Predicted effects of sequence swaps in a 64-residue minibinder against a Streptomyces sigma-70 factor

The target was the DNA-directed RNA polymerase sigma-70 factor from Streptomyces, possibly a single domain of it. Proteins of this family direct RNA polymerase to promoters. All structures, contacts and binding effects described here are likely but unverified predictions from a structural model; none was measured.

Target sequence: MARQQSDWFEDAYQQTRHHVWRYLLRRLPRAEVEDALADVYVRAWNSRRSLRGEPLPWLYGIARHVVAATLAEAGKPQDPPWIRADASSAEEEATVRSEALRALRRLNPKEREAVLLIAWEGLTPRQAARAAGCTTAAITLRLHRARRRLEREDEHEHS

Starting binder sequence: MTEEELEEEFRKFLEKLKKLRKEGKISKSDMRFFIIAYAGYILAPEELDEEEFEKSLERFKKAR

Here is the predicted structure of the unmutated complex.
Amino acid sequence: MARQQSDWFEDAYQQTRHHVWRYLLRRLPRAEVEDALADVYVRAWNSRRSLRGEPLPWLYGIARHVVAATLAEAGKPQDPPWIRADASSAEEEATVRSEALRALRRLNPKEREAVLLIAWEGLTPRQAARAAGCTTAAITLRLHRARRRLEREDEHEHS
Amino acid sequence: MTEEELEEEFRKFLEKLKKLRKEGKISKSDMRFFIIAYAGYILAPEELDEEEFEKSLERFKKAR
Repeated sequence: MARQQSDWFEDAYQQTRHHVWRYLLRRLPRAEVEDALADVYVRAWNSRRSLRGEPLPWLYGIARHVVAATLAEAGKPQDPPWIRADASSAEEEATVRSEALRALRRLNPKEREAVLLIAWEGLTPRQAARAAGCTTAAITLRLHRARRRLEREDEHEHS
Repeated sequence: MTEEELEEEFRKFLEKLKKLRKEGKISKSDMRFFIIAYAGYILAPEELDEEEFEKSLERFKKAR
């Protein structure tokens, strides 16, 4: 059965929308997510003739721009809200969020995004490069550096 | 799943990771990576409400 260009886009939307939605949930205030999701797919439709290969990494590239634009409109820095969480109670420091933040603070922003694309979005390094708008070699280097930082102990325990 | 239930499941997961690390089965970087990965699950625990999203999409399309 032959497919039209709009038919393939509808299939891609159905296959990817939950993934893009979770990408946005992890990076935006909850109130912004549904509008951002719609914005991603409107932009994707307008640029659909540029798609080569897999839709999902390409959509994450678009979503990255939507996240940046959404945060800029709110007058906030480019970092996601969970990265800049305020000081919290002792219980908050023991949460999954606080443990993850402690690990992520070892990394610079480019290393963090590379790790998150692998850990949260489940991308290969090639796919992550497409999503981040850089080369596969750059992603691989960032992941290598990130692994070394995540392995290193803070050995400044001496009094 | 409530926030408290999610934190309790994380606590159990973390204990398992610490045991594996103590047993030498995973590295420190592995453990930290898995904690980061688990946080992604916690930050997006909800299922997409497809009806509400479809309504939002229709409004967006009409607004152009």

The starting binder was modelled as three helices, with the second supplying most of the contacts. On that helix, Phe33 and Ile36 lay against nonpolar target residues including Val115, while Ile36 also made a backbone hydrogen bond to target Trp120. At one end, Lys28 and Ser29 met target Glu151, and Lys28 paired with target Glu153. At the other, Leu43 rested on target Trp82 and Trp120, and Ala44 on target Arg22, Leu25 and Arg26. Phe10 on helix 1 touched target Thr95, Val96 and Glu99. Helix 3 reached target residues such as Tyr13 and Leu37 through Phe53. This design was the first current lead.

The first variant combined Arg21 to Gln, Ile36 to Tyr and Gly40 to Met. In the lead, Arg21 made slight contact with target Glu153, Ile36 filled a nonpolar site formed by target Ala103, Leu104, Val115 and Leu150, and Gly40 made a backbone hydrogen bond to target Arg26. Our model suggests that the three swaps together strongly hinder recognition of the target, and the lead was kept. The new side chains could not be placed reliably. Tyr36 may have been too bulky and polar for the site Ile36 had filled, though the swaps were not separated.

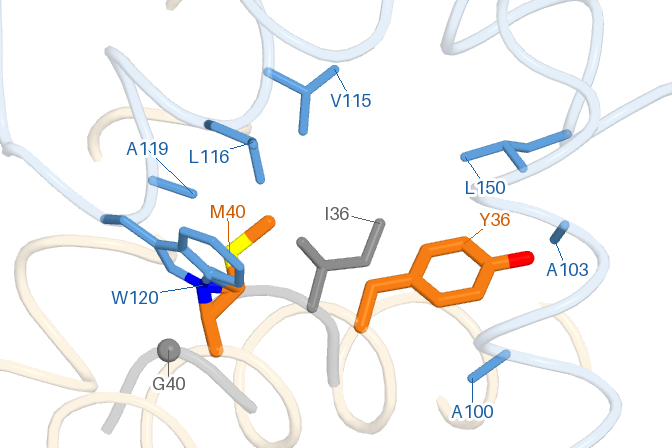
Close-up of Ile36 to Tyr and Gly40 to Met, with the old side chains in gray, the new ones in orange and target residues Ala100, Ala103, Val115, Leu116, Ala119, Trp120 and Leu150 in blue. The close-ups each come from a single predicted structure, whose polar contacts are dashed; some don't hold up in repeat predictions, and the text doesn't count them.

The second variant carried Gly40 to Val, Leu43 to Trp and Ser56 to Asn. Gly40 bonded through its backbone to target Arg26, Leu43 lay against target Trp82 and Trp120, and Ser56, on helix 3, only grazed target Glu34. For binding to the target, the combination was predicted to be severely detrimental, and the lead stayed unchanged. No dependable contacts emerged for the new residues. The larger Trp43 may have crowded its site, but its partners could equally be responsible.

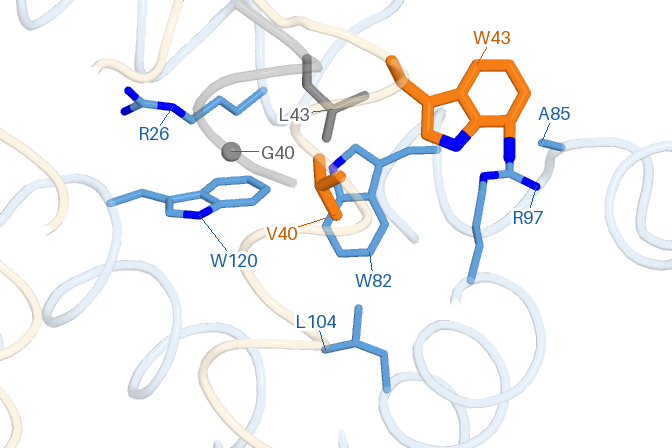
Close-up of Leu43 to Trp and Gly40 to Val, with target residues Arg26, Trp82, Ala85, Arg97, Leu104 and Trp120.

The third variant brought together Ser29 to His, Ile36 to Met and Leu48 to Met. Ser29 hydrogen-bonded to target Glu151 and touched Arg147 and Leu150; Ile36 occupied its nonpolar site; Leu48, in a loop, covered target Arg17, His18 and Trp21. One would expect this variant, compared with the current lead, to bind the target much more weakly, so it was set aside. Its binding pose remained uncertain. Both methionines kept a nonpolar character, so the loss of the small Ser29 is one possible cause.

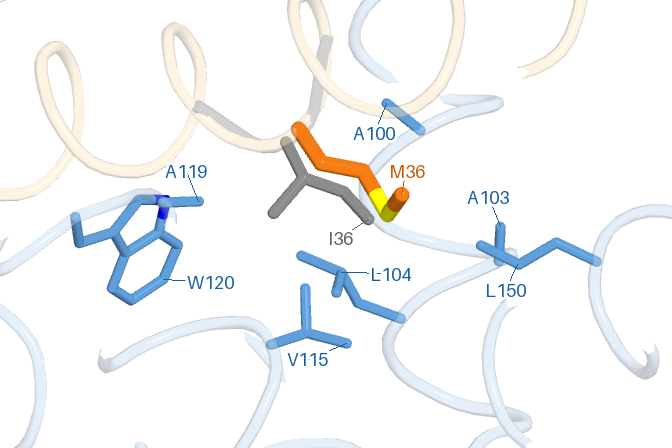
Close-up of Ile36 to Met, with target residues Ala100, Ala103, Leu104, Val115, Ala119, Trp120 and Leu150.

The fourth variant joined Ala37 to Trp, Gly40 to Trp and Leu48 to Tyr. Ala37 lightly touched target Ala119 and Trp120, Gly40 held its backbone bond to target Arg26, and Leu48 covered Arg17, His18 and Trp21. Under these swaps, predicted binding to the target was worse, and the lead remained in place. The model gave no trustworthy new contacts. Adding three large aromatic side chains may have caused crowding, although which one mattered is unknown.

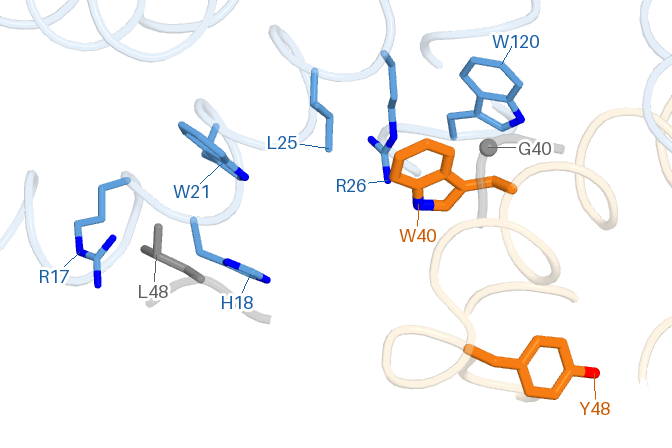
Close-up of Gly40 to Trp and Leu48 to Tyr, with target residues Arg17, His18, Trp21, Leu25, Arg26 and Trp120.

The fifth variant was a single swap, Ser29 to His. Ser29 sat near the start of helix 2, hydrogen-bonded to target Glu151 and lying close to Arg147 and Leu150. Relative to the current lead, the swap was predicted to make the binder a poorer binder of the target, and Ser29 was retained. The placement of His29 was unreliable. Because nothing else changed, the loss can be assigned to this position; the bulkier ring probably did not suit a site that had held a small polar residue.

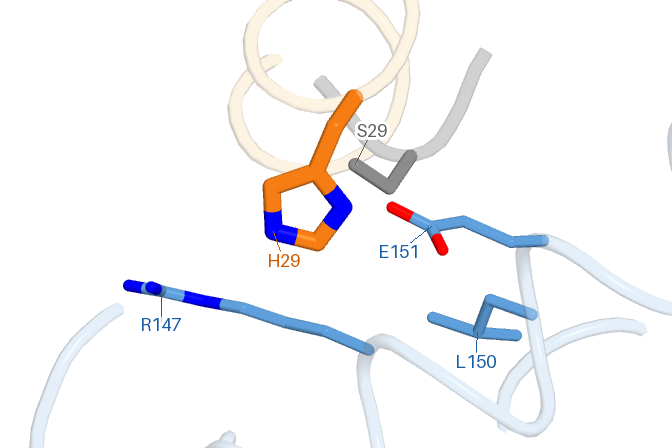
Close-up of Ser29 to His, with target residues Arg147, Leu150 and Glu151.

The sixth variant contained Ile36 to Thr, Glu46 to Asp and Phe60 to Tyr. Ile36 filled the site around target Ala103, Leu104, Val115 and Leu150, Glu46 formed a salt bridge with target Arg30, and Phe60 on helix 3 lay against target Asp39 and Val42. In this variant, recognition of the target was predicted to be much poorer, and no swap was adopted. The new interface could not be resolved. Thr36 would be smaller and more polar than Ile in nonpolar surroundings, a plausible contributor.

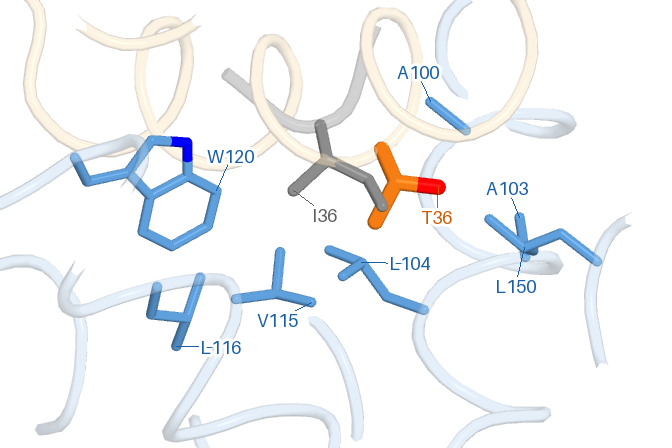
Close-up of Ile36 to Thr, with target residues Ala100, Ala103, Leu104, Val115, Leu116, Trp120 and Leu150.

The seventh variant paired Ile36 to Ala with Ala37 to Ile and Leu57 to Lys. Ile36 made the nonpolar contacts already described, Ala37 touched target Ala119 and Trp120 only slightly, and Leu57 on helix 3 rested on target Ala38. Our model suggests that this combination strongly hinders recognition of the target; the lead was unchanged. No firm contacts could be assigned. Ala36 probably left part of the Ile36 site unfilled, but the charge introduced by Lys57 may also have contributed.

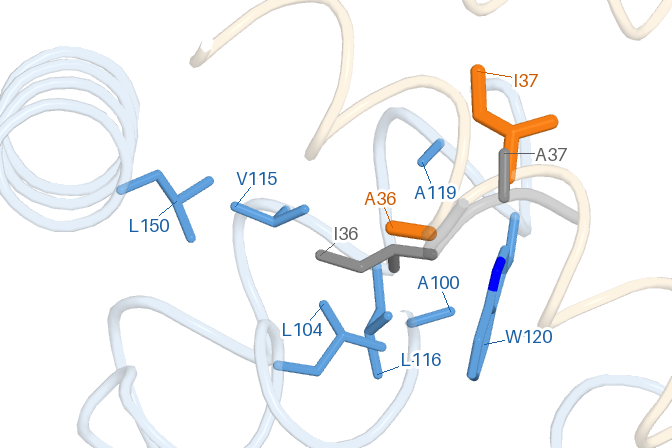
Close-up of Ile36 to Ala and Ala37 to Ile, with target residues Ala100, Leu104, Val115, Leu116, Ala119, Trp120 and Leu150.

The eighth variant had one swap, Gly40 to Asp, where the glycine made a backbone hydrogen bond to target Arg26. For binding to the target, the swap was predicted to be neutral, and Gly40 was kept. Asp40 formed salt bridges with target Arg22 and Arg26 and touched Trp120. The binder also shifted, gaining salt bridges from Glu3 to target Arg97 and from Asp30 to Arg147, but losing Leu48 contacts with His18 and Trp21 and the Phe53 contact with Leu37. The favorable charge pairing may have been offset by these losses.

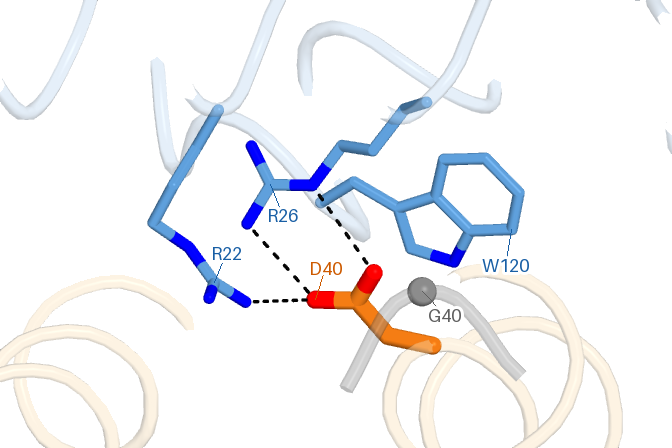
Close-up of Gly40 to Asp, with target residues Arg22, Arg26 and Trp120.

The ninth variant included Ser27 to Thr, Ala44 to Ile and Glu47 to Pro. Ser27 only grazed target Glu151, Ala44 lay against target Arg22, Leu25 and Arg26, and Glu47 brushed Trp21. One would expect this variant to bind the target about as tightly as the current lead, which was retained. Ile44 kept the contacts of Ala44, and Thr27 still grazed Glu151, while Pro47 had no steady contact. In a shifted pose, Glu46 paired with target Arg22 and Arg59 reached Gly122 and Leu123, but Gly40 lost its bond to Arg26 and Leu48 left His18 and Trp21. Gains and losses may have balanced.

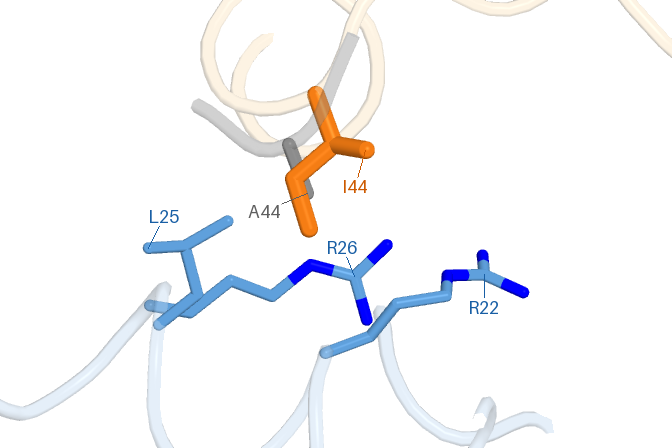
Close-up of Ala44 to Ile, with target residues Arg22, Leu25 and Arg26.

The tenth variant combined Leu43 to His, Phe53 to Ala and Phe60 to Thr. Leu43 lay on target Trp82 and Trp120, Phe53 on Tyr13 and Leu37, and Phe60 on Asp39 and Val42. Under these swaps, predicted binding to the target was worse, and the lead stood. The new contacts were too uncertain to interpret. All three swaps reduced nonpolar character, which may explain the decline without identifying the main contributor.

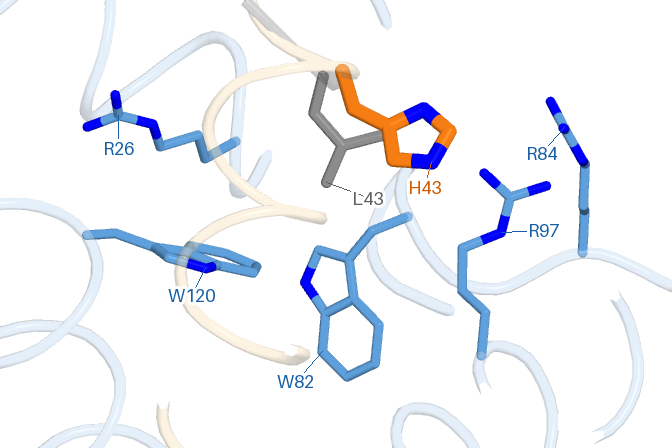
Close-up of Leu43 to His, with target residues Arg26, Trp82, Arg84, Arg97 and Trp120.

The eleventh variant was the single swap Ser56 to Ala. Ser56, on helix 3, only grazed target Glu34. Relative to the current lead, the swap was predicted to make the binder a far better binder of the target, so Ala56 was carried forward in the new lead. Ala56 now touched target Ile118 in a shifted pose. Leu43 gained contact with Arg26, while Phe10 lost Glu99 and Leu48 lost His18 and Trp21. The less polar Ala56 probably suited its new nonpolar neighbor better, though this one contact hardly accounts for so large a gain.

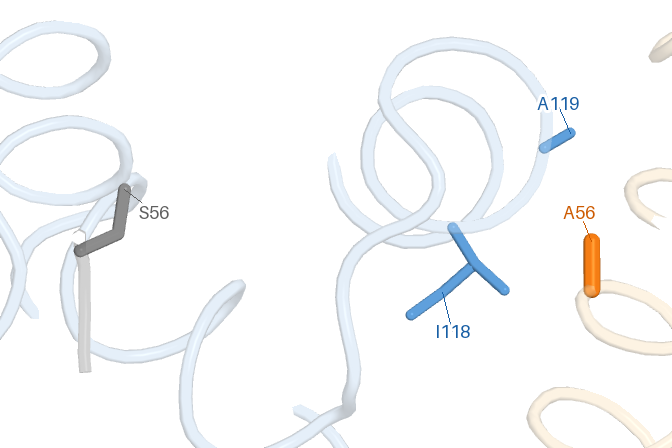
Close-up of Ser56 to Ala, with the old binder laid onto the new pose and target residues Ile118 and Ala119.

The twelfth variant, built on that lead, carried Phe10 to Tyr, Ile42 to Leu and Leu43 to Ile. Phe10 and Ile42 both lay against target Val96, and Leu43 touched Arg26, Trp82 and Trp120. In this variant, predicted recognition of the target was intact, neither better nor worse, and the lead was not replaced. All three new residues kept the same contacts, and Ala44 gained a backbone hydrogen bond to Arg26. The similar nonpolar character of the side chains probably explains the small effect.

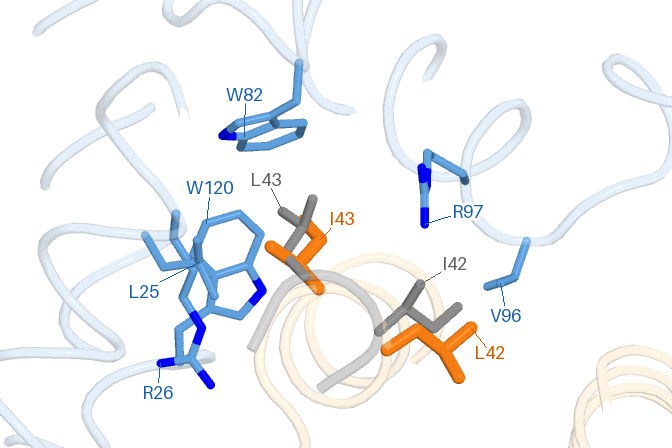
Close-up of Leu43 to Ile and Ile42 to Leu, with target residues Leu25, Arg26, Trp82, Val96, Arg97 and Trp120.

The thirteenth variant held Arg32 to Leu, Ala37 to Arg and Arg64 to Trp. The Arg32 side chain hydrogen-bonded to the backbone of target Leu150, Ala37 grazed Ala119 and Trp120, and Arg64 sat near the like-charged Arg147. Our model suggests that the combination hinders recognition of the target, and the lead was kept. Trp64 gained broad contacts, including Val115 and Leu143, and Arg37 bonded to the backbone of Ala119. However, Leu32 kept only packing against Leu150, and Ser29 lost its backbone bond to Glu151 as the pose shifted. Lost polar contacts may have outweighed the gains.

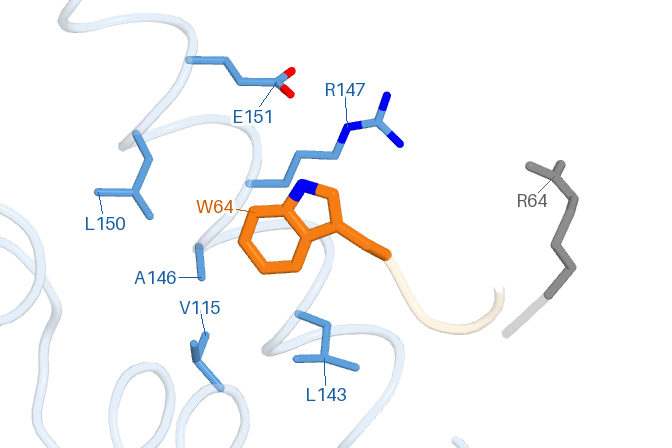
Close-up of Arg64 to Trp, with the old binder laid onto the new pose and target residues Val115, Leu143, Ala146, Arg147, Leu150 and Glu151.

The fourteenth variant joined Lys28 to His, Pro45 to Ile and Ala56 to Leu. Lys28 lay against target Glu151 and bonded to it through its backbone, Pro45 had no steady target contact, and Ala56 touched Ile118. For binding to the target, the combination was predicted to be severely detrimental, and it was not carried forward. The replacement contacts were unclear. Leu56 may have been too large for the space occupied by Ala56, but the loss of Lys28 is another candidate.

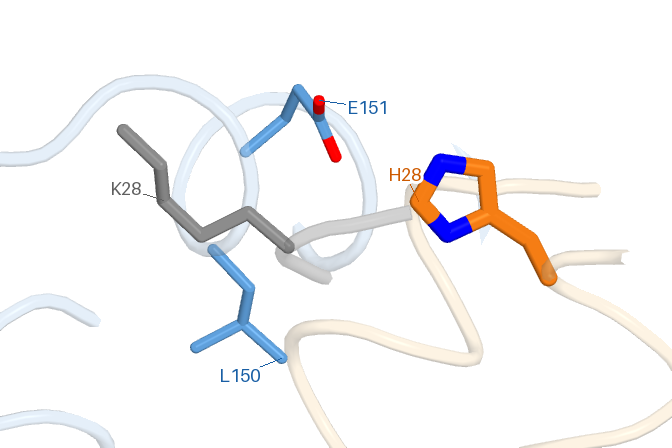
Close-up of Lys28 to His, with the variant laid onto the earlier design's pose and target residues Leu150 and Glu151.

The fifteenth variant contained Tyr41 to Glu, Phe60 to Thr and Ala63 to Leu. Tyr41 had no steady target contact. Phe60 now lay against target Leu143, Ala146, Arg147 and Leu150, with a backbone bond to Arg147; Ala63 touched Thr140 and Leu143 and also bonded to Arg147 through its backbone. One would expect this variant to bind the target far more weakly than the current lead, which remained unchanged. No reliable pose was available. Replacing Phe60 with the smaller, more polar Thr probably removed nonpolar contact, though the other swaps may have contributed.

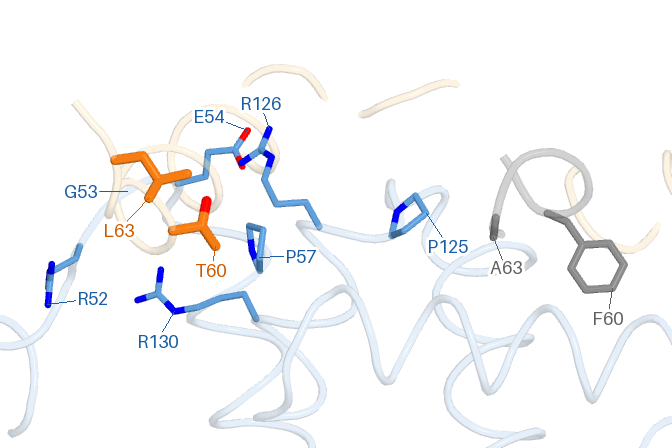
Close-up of Phe60 to Thr and Ala63 to Leu, with the variant laid onto the earlier design's pose and target residues Arg52, Gly53, Glu54, Pro57, Pro125, Arg126 and Arg130.

The sixteenth variant brought together Phe34 to Ala, Leu43 to Phe and Pro45 to Lys. Phe34 and Pro45 had no steady target contact, whereas Leu43 touched target Arg26, Trp82 and Trp120. Under these swaps, predicted binding to the target was far better, and all three entered the new lead. Phe43 kept both tryptophans and exchanged Arg26 for Arg97. Ser29 gained a hydrogen bond to Arg147, while Ala44 lost Arg22. Aromatic contact by Phe43 may have helped, but the listed contacts do not fully explain the gain or separate the swaps.

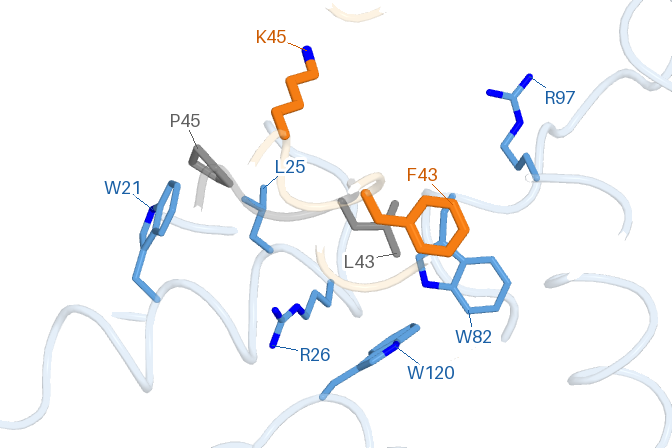
Close-up of Leu43 to Phe and Pro45 to Lys, with target residues Trp21, Leu25, Arg26, Trp82, Arg97 and Trp120.

The seventeenth variant carried Tyr38 to Ala, Phe43 to Ile and Ala44 to Val. Tyr38 had no steady target contact, Phe43 lay on target Trp82, Arg97 and Trp120, and Ala44 grazed Leu25 and Arg26. Relative to the current lead, the combination was predicted to make the binder a better binder of the target, and all three swaps were carried forward. Ala38 grazed Val96, Ile43 regained Arg26 while keeping both tryptophans, and Val44 lay against Arg22, Leu25 and Arg26. Ile36 also gained Ala100. The larger nonpolar Val44 may have contributed through its broader contact.

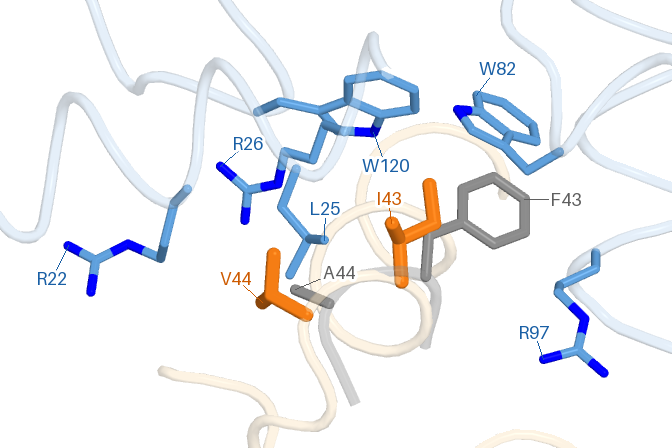
Close-up of Phe43 to Ile and Ala44 to Val, with target residues Arg22, Leu25, Arg26, Trp82, Arg97 and Trp120.

The eighteenth variant combined Ser27 to Thr, Ala39 to Leu and Ile42 to Met. Ser27 grazed target Glu151, Ala39 grazed Val96, Ala100 and Trp120, and Ile42 lay against Val96 and Arg97. In this variant, predicted recognition of the target was intact but no better, so the lead was retained. Leu39 gained Arg97 and Leu101, and Ala56 touched Ile118; Met42 only grazed Arg97, Leu14 lost Glu99 and Ile36 lost Ala100. The added nonpolar contact may have been offset by these losses.

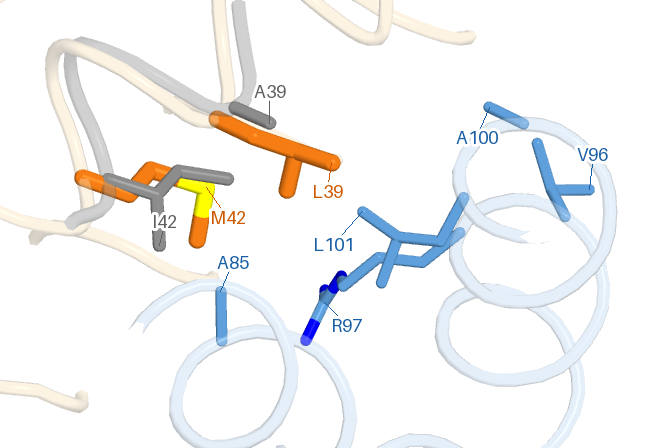
Close-up of Ala39 to Leu and Ile42 to Met, with target residues Ala85, Val96, Arg97, Ala100 and Leu101.

The nineteenth variant included Phe10 to Met, Ile43 to Val and Arg59 to Ser. Phe10 grazed target Val96, Ile43 touched Arg26, Trp82 and Trp120, and the Arg59 side chain bonded to the backbone of Gly122 while covering Leu123 and Thr124. Our model suggests that the combination does not appreciably affect recognition of the target, and the lead was unchanged. Met10 lay more fully on Val96, but Val43 kept only Arg26 and Ser59 made slight contacts. Glu52 gained a salt bridge with Arg22, which may have helped offset the losses.

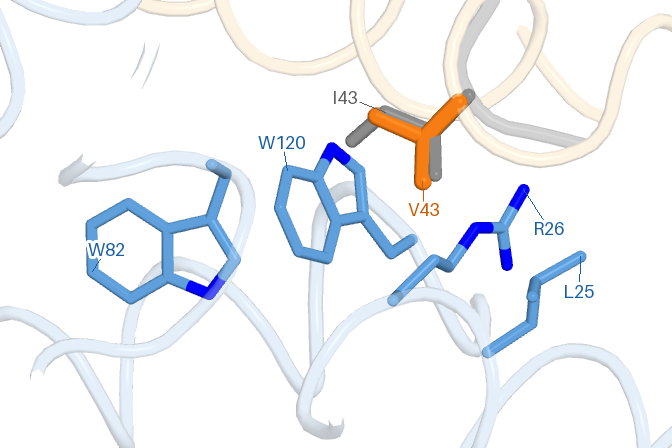
Close-up of Ile43 to Val, with target residues Leu25, Arg26, Trp82 and Trp120.

The best design was therefore the seventeenth variant, predicted to bind far better than the starting binder. It differed by Phe34 to Ala, Tyr38 to Ala, Leu43 to Ile, Ala44 to Val, Pro45 to Lys and Ser56 to Ala.

Final binder sequence: MTEEELEEEFRKFLEKLKKLRKEGKISKSDMRFAIIAAAGYIIVKEELDEEEFEKALERFKKAR

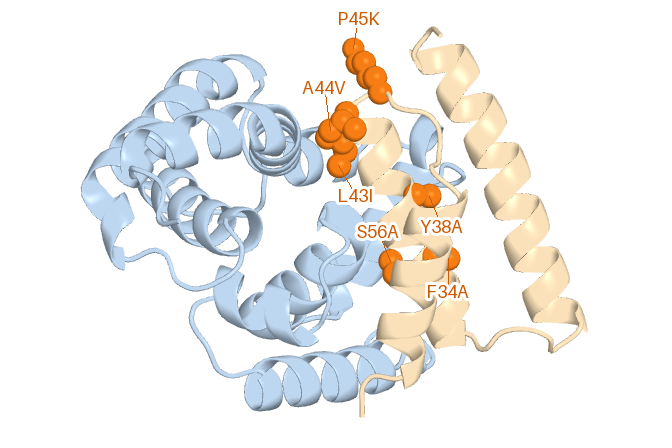
The whole final complex, with the target in pale blue, the binder in pale orange and the side chains that differ from the start as orange spheres.

Taken together, the predictions favor a binder whose second helix carries the interface. Position 36 appears to want Ile: Tyr, Met, Thr and Ala all appeared in losing combinations, though never alone. Position 43 favors a nonpolar side chain facing target Trp82 and Trp120; Leu, Ile, Phe and Val all occurred in competitive designs, while His and Trp appeared only in losing combinations. Position 44 accepts small to medium nonpolar residues beside Arg22, Leu25 and Arg26.

Polar contacts matter at the other end of this helix. Ser29 should stay small and polar, since His alone was predicted to weaken binding. Keeping Lys28 near target Glu151 and Glu153, and Arg32 near the backbone of Leu150, is prudent, although their replacements were tested only in combinations. Gly40 can become Asp without a predicted penalty, whereas Met, Val and Trp there accompanied losses. Acidic binder residues can also pair with the target's arginines, as Glu3 does with Arg97 and Glu46 with Arg22 in the final model.

On helix 3, position 56 favors small, nonpolar Ala over Ser, the clearest single-swap gain; the larger Asn and Leu appeared only in losing combinations. Phe60 is best left nonpolar, with the caution that its swaps were never isolated. The main things to avoid are bulk at position 29, polar replacements at positions 36 and 43, and the assumption that more contacts alone will improve predicted binding.